The target was a phosphatase-like domain of a beta-lactamase hydrolase-like protein from Pseudomonadota. Its site was a patch of helices and loops, mostly near the C-terminus, and the binder was a 113-residue nanobody. All structures and outcomes here came from a predictive model, and real binding may differ.

Target sequence: MAILKLDEHLYISPQLTKADAEQIAQLGIKTVICNRPDREEESQPDFAQIKQWLEQAGVTGFHHQPVTARDIQKHDVETFRQLIGQAEYPVLAYCRTGTRCSLLWGFRRAAEGMPVDEIIRRAQAAGVNLENFRERLDNARV

Starting nanobody, numbered sequentially along the chain: EVQLVESGGGVVQPGGSLRLSCVASRITFPIKYAAWYRQTPGNQRDWLATINLRGFTAYADSVKGRFTVSRDNAKNTVYLQMNSLRPEDTALYYCRDDKRKYWGQGTLVTVSS

A model of the two together, with the target as the first chain:
């Protein structure tokens, strides 16, 4: 499991577990955003459990913004942007694989004008393959 | 077809500044995504900065904080202000209409002592 930097002040990760608390403390993460609905898998720690574990690692901001990759709308992207913009840094966003949080970031960057090739390259460097979302990312550049 | 003409390239010492201009012609509406790229011999063109029609910007890490993209839609012109120039900034600089995918011809920037 890897907590990797996606952008200035923003890390992403697959599903967090209790074992991640030490690395989260070492990175100095202050805010955690969960983009995964609770109970997607039976063994999944829910967001309340993650909060309980990470408060002792120095995390003081917790936000639950569940989405599914197919249903991400413009308002979801704006909500994610606002959460990051108001957060104490650094921010860690997680979901099951990191894909949903990377997409929320990627749709915002595409709308700002970042080339889709660059978005995919940065996501890949942070451990997430967004190649299958290329058309949707390009369409966000309206 | 859209035509893009870059200007403002030249020779400058390290630490210096240059302002590039890109004038668009043969267009019926402003460039939605105006971008700057640069290219050194033997390499692919590297994205540097984009400004969208609403004025939001994005920058490559290598130039963030030193370069500023801006636009004047009344003049169909996009600018790249380059500060704190380094020898590794030496390149051909291209303007691009990133939505319509048209390139300018490039303007050469040389940073040397």
């Amino acid at each position: 499991m890897a907590i990797l930097k996606l952008d200035e002040h923003l890390y992403i990760s697959p599903q967090l577990t209790k074992a991640d608390a030490e690395q989260i403390a070492q990175l100095g993460i202050k805010t955690v955003i969960c983009n995964r609905p609770d109970r997607e898998e039976e063994s999944q720690p829910d967001f309340a459990q993650i909060k309980q574990w990470l408060e002792q690692a120095g995390v003081t901001g917790f936000h639950h913004q569940p989405v599914t990759a197919r249903d991400i709308q413009k308002h979801d992207v704006e909500t994610f942007r606002q959460l990051i913009g108001q957060a104490e840094y650094p921010v860690l966003a997680y979901c099951r694989t990191g894909t949903r949080c990377s997409l929320l970031w990627g749709f915002r960057r595409a709308a700002e004008g970042m080339p889709v090739d660059e978005i995919i390259r940065r996501a890949q460097a942070a451990g997430v393959n967004l190649e299958n979302f290329r058309e949707r990312l390009d369409n966000a550049r309206v | 077809e859209v035509q893009l003409v870059e200007s403002g390239g030249g020779v400058v010492q390290p630490g210096g500044s240059l302002r590039l201009s890109c004038v668009a012609s043969r267009i019926t509406f402003p460039i939605k995504y105006a971008a700057w790229y640069r290219q050194t011999p033997g390499n692919q063109r590297d994205w540097l900065a984009t400004i969208n029609l609403r004025g939001f910007t994005a920058y490559a890490d290598s130039v963030k904080g030193r370069f500023t993209v801006s636009r004047d839609n009344a003049k169909n012109t996009v600018y790249l202000q380059m500060n704190s120039l380094r020898p590794e900034d030496t390149a051909l600089y291209y303007c691009r209409d990133d939505k319509r995918k048209y390139w300018g011809q490039g303007t050469l920037v040389t940073v040397s002592s």

Initially, the nanobody's Tyr33, Thr50 and Asn52 hydrogen-bonded to target backbone, while Trp47 and Ala58 lay against the target's Met114–Glu118 stretch. Nanobody Asp61 and Asp98 formed salt bridges with target Arg122 and Arg141, respectively. Each variant was built on the template, the best design so far. Below, residues are the nanobody's unless marked as the target's.

## Variant 1

Histidine in place of Phe56, with tryptophan in place of Asp98, honestly looked like a big step backward in predicted binding. No reliable pose emerged. Phe56 had only grazed target Glu112, so removing the charge that paired with target Arg141 was the likelier cause, though neither edit was tested alone.

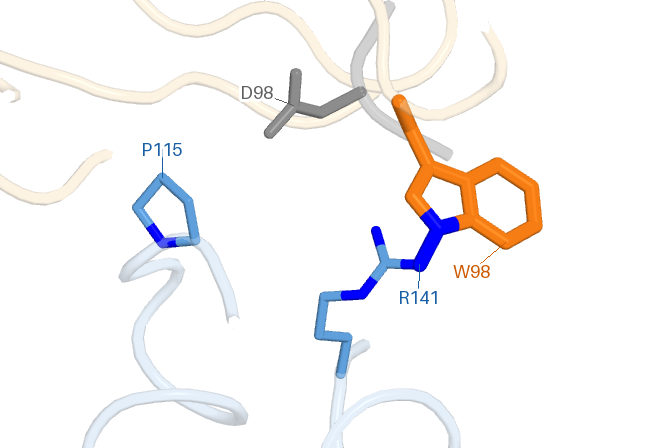
Tryptophan in place of Asp98 near target Pro115 and Arg141, with the old side chain gray, the new one orange and target residues blue. Each close-up shows one of several predicted models, with close polar atoms joined by dashes; only those that persist from model to model count as bonds in the text.

## Variant 2

Histidine in place of Asn52 and lysine in place of Asp98 severely compromised predicted affinity. The model could not place the binder with confidence. Asn52 had hydrogen-bonded to the backbone of target Ala111, and lysine put a positive charge where an acid had met target Arg141. Either could have mattered.

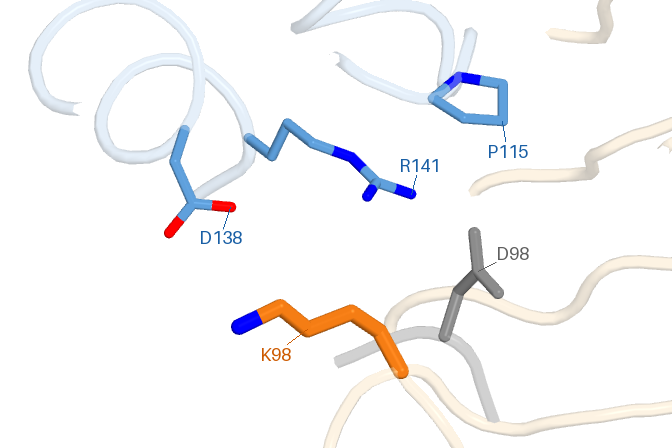
Lysine in place of Asp98, overlaid on the earlier pose, with target Pro115, Asp138 and Arg141.

## Variant 3

With tryptophan in place of Asn52 and histidine in place of Ala58, the modelled hold loosened greatly. The pose was again uncertain. Rings had replaced small residues that met target Ala111 and Met114, possibly crowding the interface.

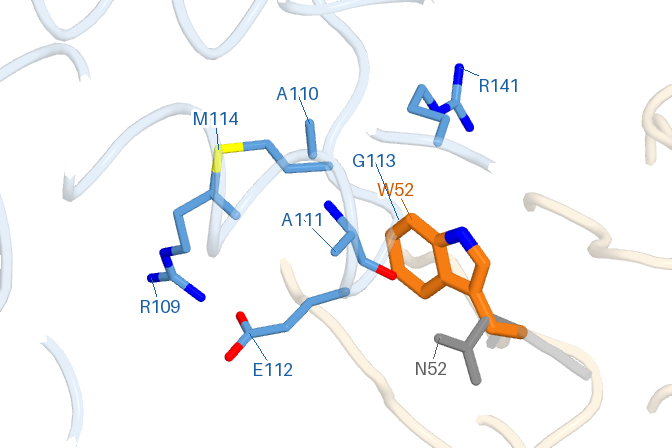
Tryptophan in place of Asn52, overlaid on the earlier pose, with target Arg109 through Met114 and Arg141.

## Variant 4

Relative to the template, histidine in place of Ala58 plus glutamine in place of Tyr59 was predicted to bind far worse. No dependable pose was found. Tyr59 had only brushed target Arg122, so suspicion fell on His58, shared with the previous variant and perhaps ill suited to target Met114.

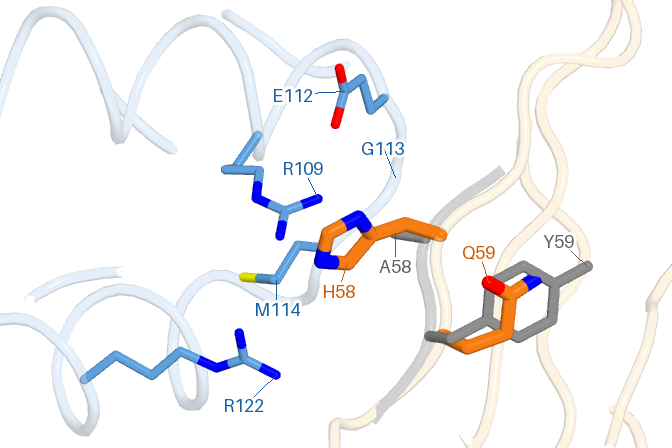
Histidine in place of Ala58 and glutamine in place of Tyr59, overlaid on the earlier pose, near target Met114 and Arg122.

## Variant 5

Isoleucine in place of Phe56, in CDR2, looked like a major improvement in predicted binding. Phenylalanine had scarcely reached target Glu112, and isoleucine made no lasting contact, so local contacts did not explain the gain.

The pose shifted, perhaps because the smaller side chain let the loop settle differently. Asn52 gained a hydrogen bond to the backbone of target Val142, and Ala58 packed against target Gly113. Tyr33 and Thr50 lost some contacts, and Asp61 approached the like-charged target Asp7. This variant became the template.

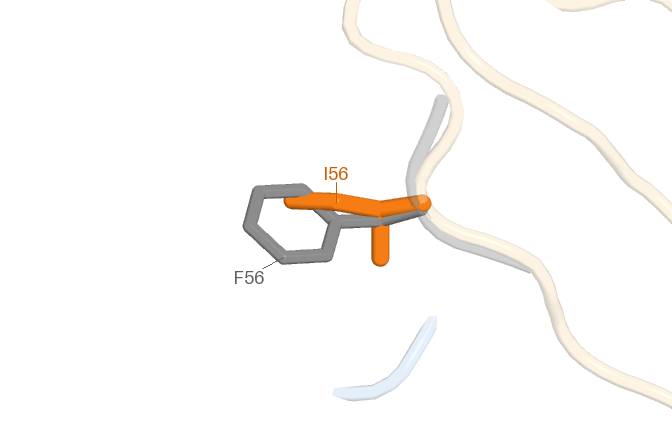
Isoleucine in place of Phe56, with the old binder overlaid on the new pose and no target residue close enough to draw.

## Variant 6

Leucine in place of Ala58 and leucine in place of Lys99 boosted predicted affinity. Where alanine had rested on target Gly113, Leu58 reached across target Arg109, Glu112, Gly113 and Met114. Its hydrocarbon probably suited the methionine and the nonpolar stems of the charged residues. Position 99 merely traded a glancing contact with target Asp138 for one with target Arg141, making Leu58 the likelier, though unproven, contributor.

The pose moved again. Lys32 and Tyr33 gained hydrogen bonds to the backbone of target Arg141 and Ala111, respectively, while bonds to target Val142 disappeared. Both edits were carried forward.

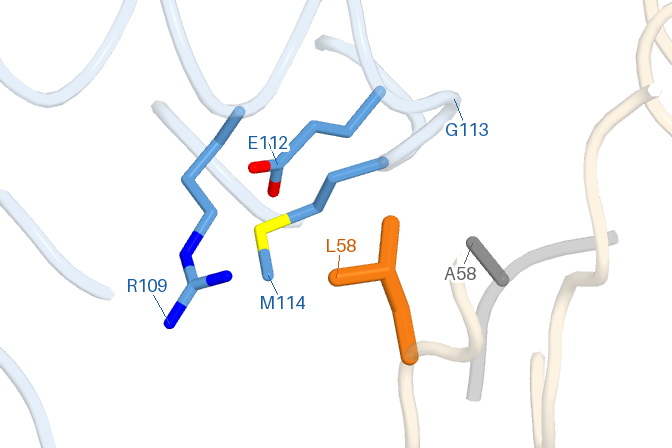
Leucine in place of Ala58, with target Arg109, Glu112, Gly113 and Met114.

## Variant 7

With serine in place of Ile56 and phenylalanine in place of Tyr59, the computed hold loosened. In the template, Ile56 now packed against target Glu112, and the backbone of Tyr59 hydrogen-bonded to target Arg122. Both interactions were lost. Serine was probably too small to pack, while phenylalanine's effect on a backbone bond would have been indirect.

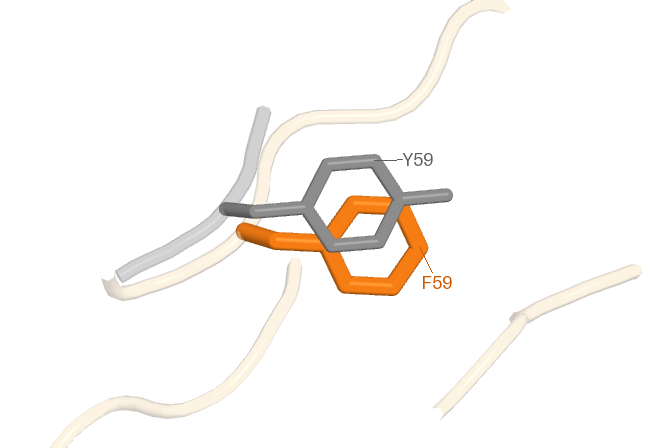
Phenylalanine in place of Tyr59, with no target residue near enough to draw.

## Variant 8

Phenylalanine in place of Tyr33 with leucine in place of Gly55 was expected to bind better than the template. The CDR1 ring still packed against target Ala111, Glu112, Gly113 and Arg141, but losing the hydroxyl removed its backbone hydrogen bonds, which suggested they were dispensable. Position 55 made no stable contact before or after, so the contacts left the gain unexplained. The pair joined the template.

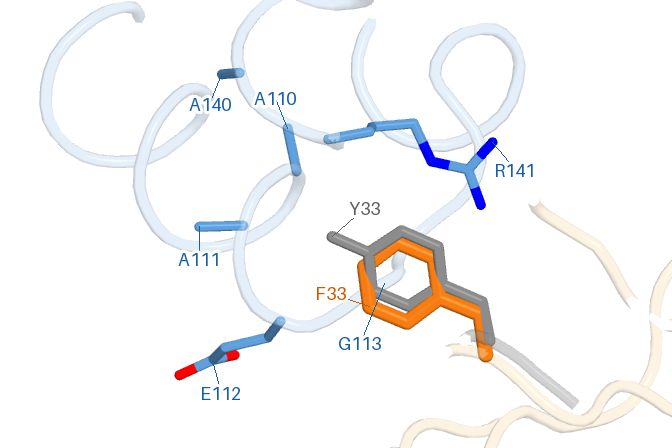
Phenylalanine in place of Tyr33, with target Ala110 through Gly113, Ala140 and Arg141.

## Variant 9

Threonine in place of Phe33 and asparagine in place of Tyr59 looked like a serious setback for predicted binding. Threonine only skimmed target Arg141 and Val142, apparently too small to replace the ring, and Asn59 lost the bond to target Arg122. The pose shifted, and Lys32, Asn52 and Ile56 also lost contacts.

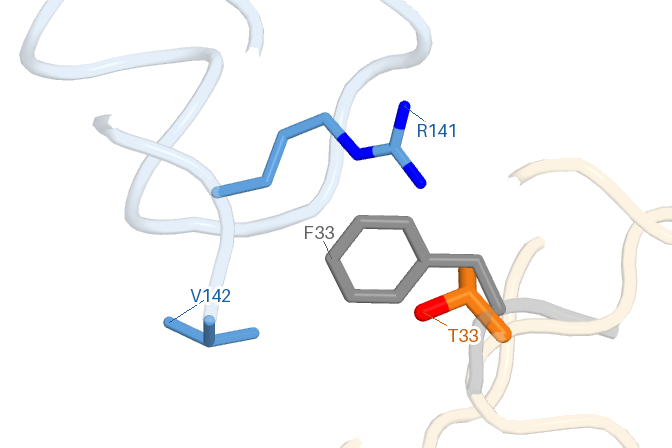
Threonine in place of Phe33, with the old binder overlaid on the new pose, near target Arg141 and Val142.

## Variant 10

Arginine in place of Ile56 and isoleucine in place of Leu99 sharply reduced predicted affinity. Arg56 kept the packing on target Glu112 and added a salt bridge to it, but sat close to target Arg108 and Arg109, where repulsion may have outweighed that benefit. Ile99 packed more closely on target Arg141, yet Leu58 lost contact with target Arg109, and Asp61 lost the salt bridge it had by then formed with target Arg121.

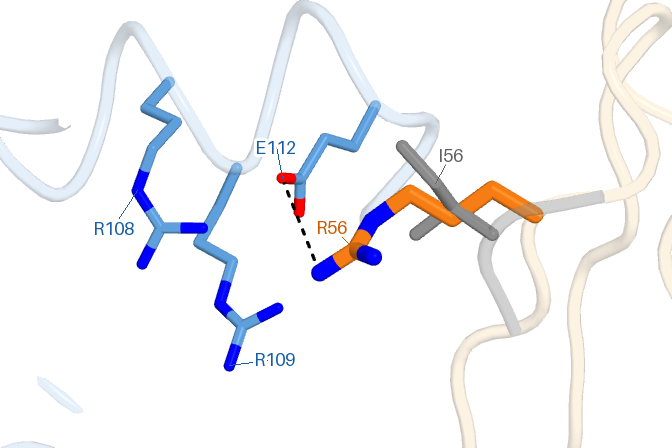
Arginine in place of Ile56, with target Arg108, Arg109 and Glu112.

## Variant 11

With serine in place of Thr50 and leucine in place of Asp98, the predicted hold became much weaker. Serine exchanged packing on target Gly113 for a hydrogen bond to its backbone. Leu98 packed against target Pro115 but gave up the salt bridge to target Arg141, probably the larger cost. Lys32, Phe33 and Leu58 each lost a contact too.

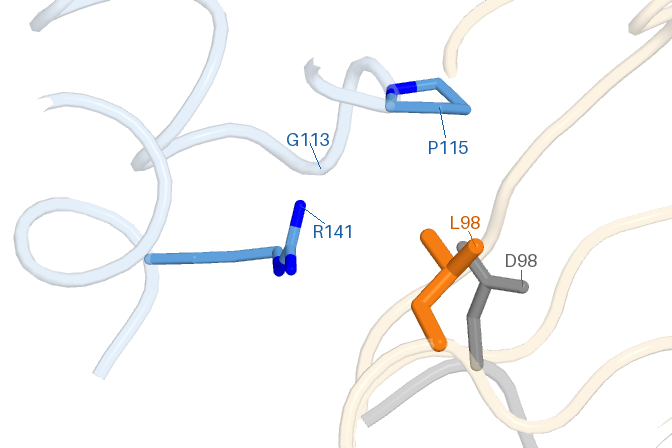
Leucine in place of Asp98, with target Gly113, Pro115 and Arg141.

## Variant 12

Compared with the template, histidine in place of Asn52 was predicted to bind worse. Asparagine had been hydrogen-bonding to the backbone of target Glu112, whereas histidine only packed against that residue. This lone edit suggested that the small amide's bond was worth more than a ring's packing.

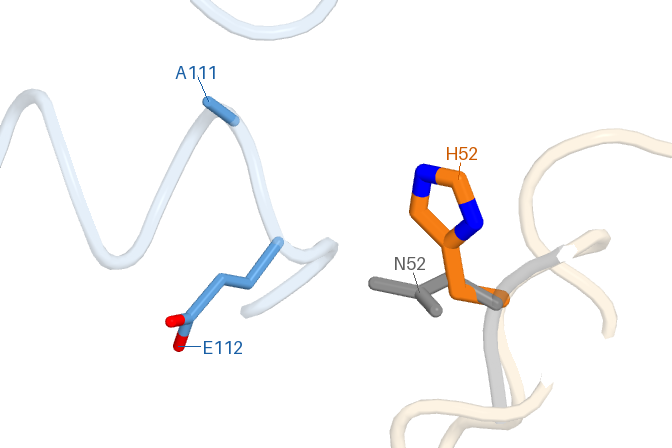
Histidine in place of Asn52, with target Ala111 and Glu112.

## Variant 13

Methionine in place of Ala34 honestly looked like a wash in the prediction. Although next to Phe33 in sequence, neither side chain made lasting contact with the target. The edit was not kept.

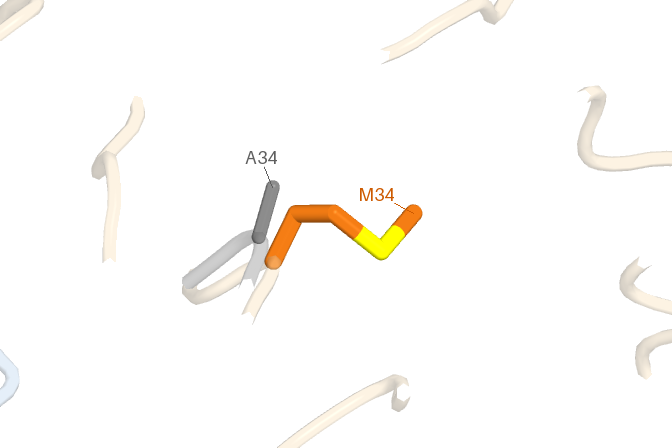
Methionine in place of Ala34, with no target residue within drawing range.

## Variant 14

Histidine in place of Phe33 and phenylalanine in place of Thr50 badly compromised predicted affinity. His33 packed on and hydrogen-bonded to target Arg141 but lost target Ala111 through Gly113. Phe50 kept target Gly113 and reached target Val142, its bulk possibly driving the accompanying shift in pose. Lys32, Asn52 and Ile56 lost contacts, and Asp61 neared the like-charged target Glu8.

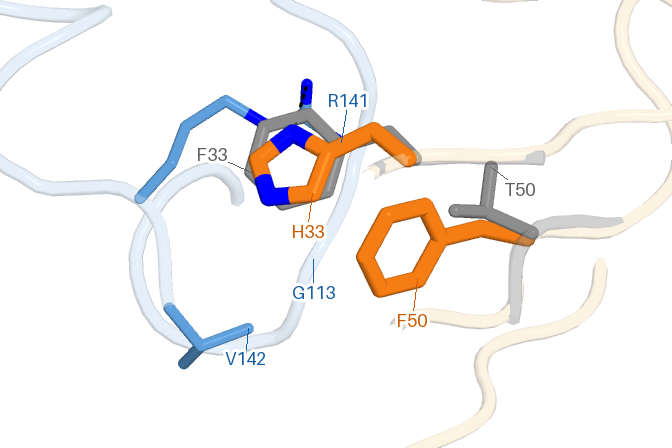
Histidine in place of Phe33 and phenylalanine in place of Thr50, with the old binder overlaid on the new pose, near target Gly113, Arg141 and Val142.

## Variant 15

With glutamine in place of Leu58 and glycine in place of Tyr59, the modelled hold slackened. Glutamine hydrogen-bonded to target Arg109 and Glu112 but no longer packed on target Arg109 or Gly113. Gly59 preserved the backbone bond to target Arg122. Reduced nonpolar packing or a more flexible backbone could explain the decline.

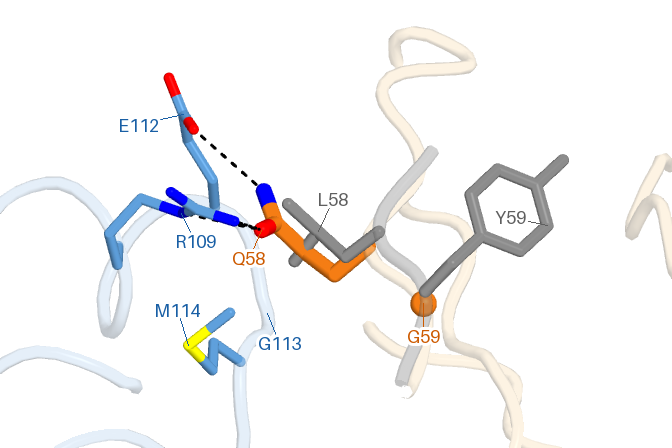
Glutamine in place of Leu58 and glycine in place of Tyr59, with target Arg109, Glu112, Gly113 and Met114.

## Variant 16

Glutamate in place of Thr57 was expected to bind about as well as the template. Neither residue engaged the target steadily, and neighboring Leu58 lost its contact with target Arg109 at little apparent cost. The template stayed unchanged.

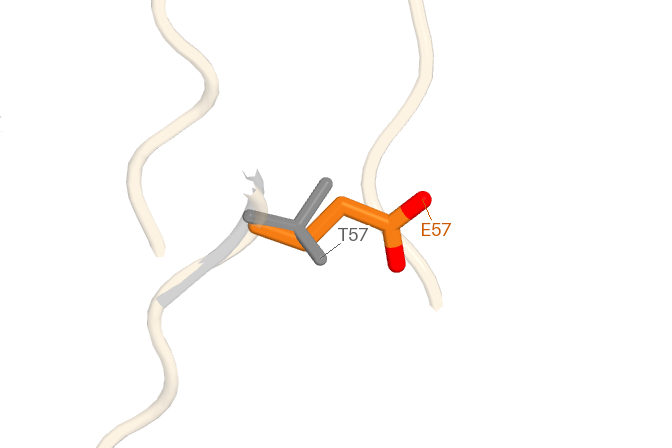
Glutamate in place of Thr57, with no target residue close enough to show.

## What the predictions favored

The best design was variant 8, carrying Phe33, Leu55, Ile56, Leu58 and Leu99. It had a confidently modelled interface and was predicted to bind far better than the starting nanobody.

Final sequence: EVQLVESGGGVVQPGGSLRLSCVASRITFPIKFAAWYRQTPGNQRDWLATINLRLITLYADSVKGRFTVSRDNAKNTVYLQMNSLRPEDTALYYCRDDLRKYWGQGTLVTVSS

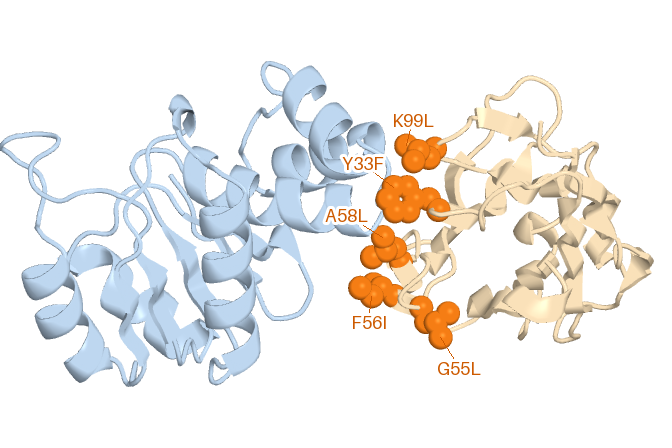
The final complex, with the target pale blue, the binder pale orange and side chains that differ from the start as orange spheres.

The predictions favored nonpolar packing around target Arg109 through Met114: a phenyl ring at 33, isoleucine at 56 and leucine at 58, with compact Thr50 against target Gly113 and Trp47 against target Pro115 and Glu118. Of the retained edits, only Ile56 was tested alone.

Around that core, they favored a small amide at 52 for the backbone of target Glu112 and an acid at 98 for target Arg141. Lys32 bonded to that arginine's backbone, the backbone of Tyr59 held target Arg122, and Asp61 and Lys64 paired with target Arg121 and Glu8, respectively.

The changes to avoid, mostly inferred from paired edits, were removing the charge at 98, putting rings at 50 or 52, placing polar residues at 33, 56 or 58, and replacing Tyr59. A positive charge at 56, beside the target's arginines, appeared especially unsuitable.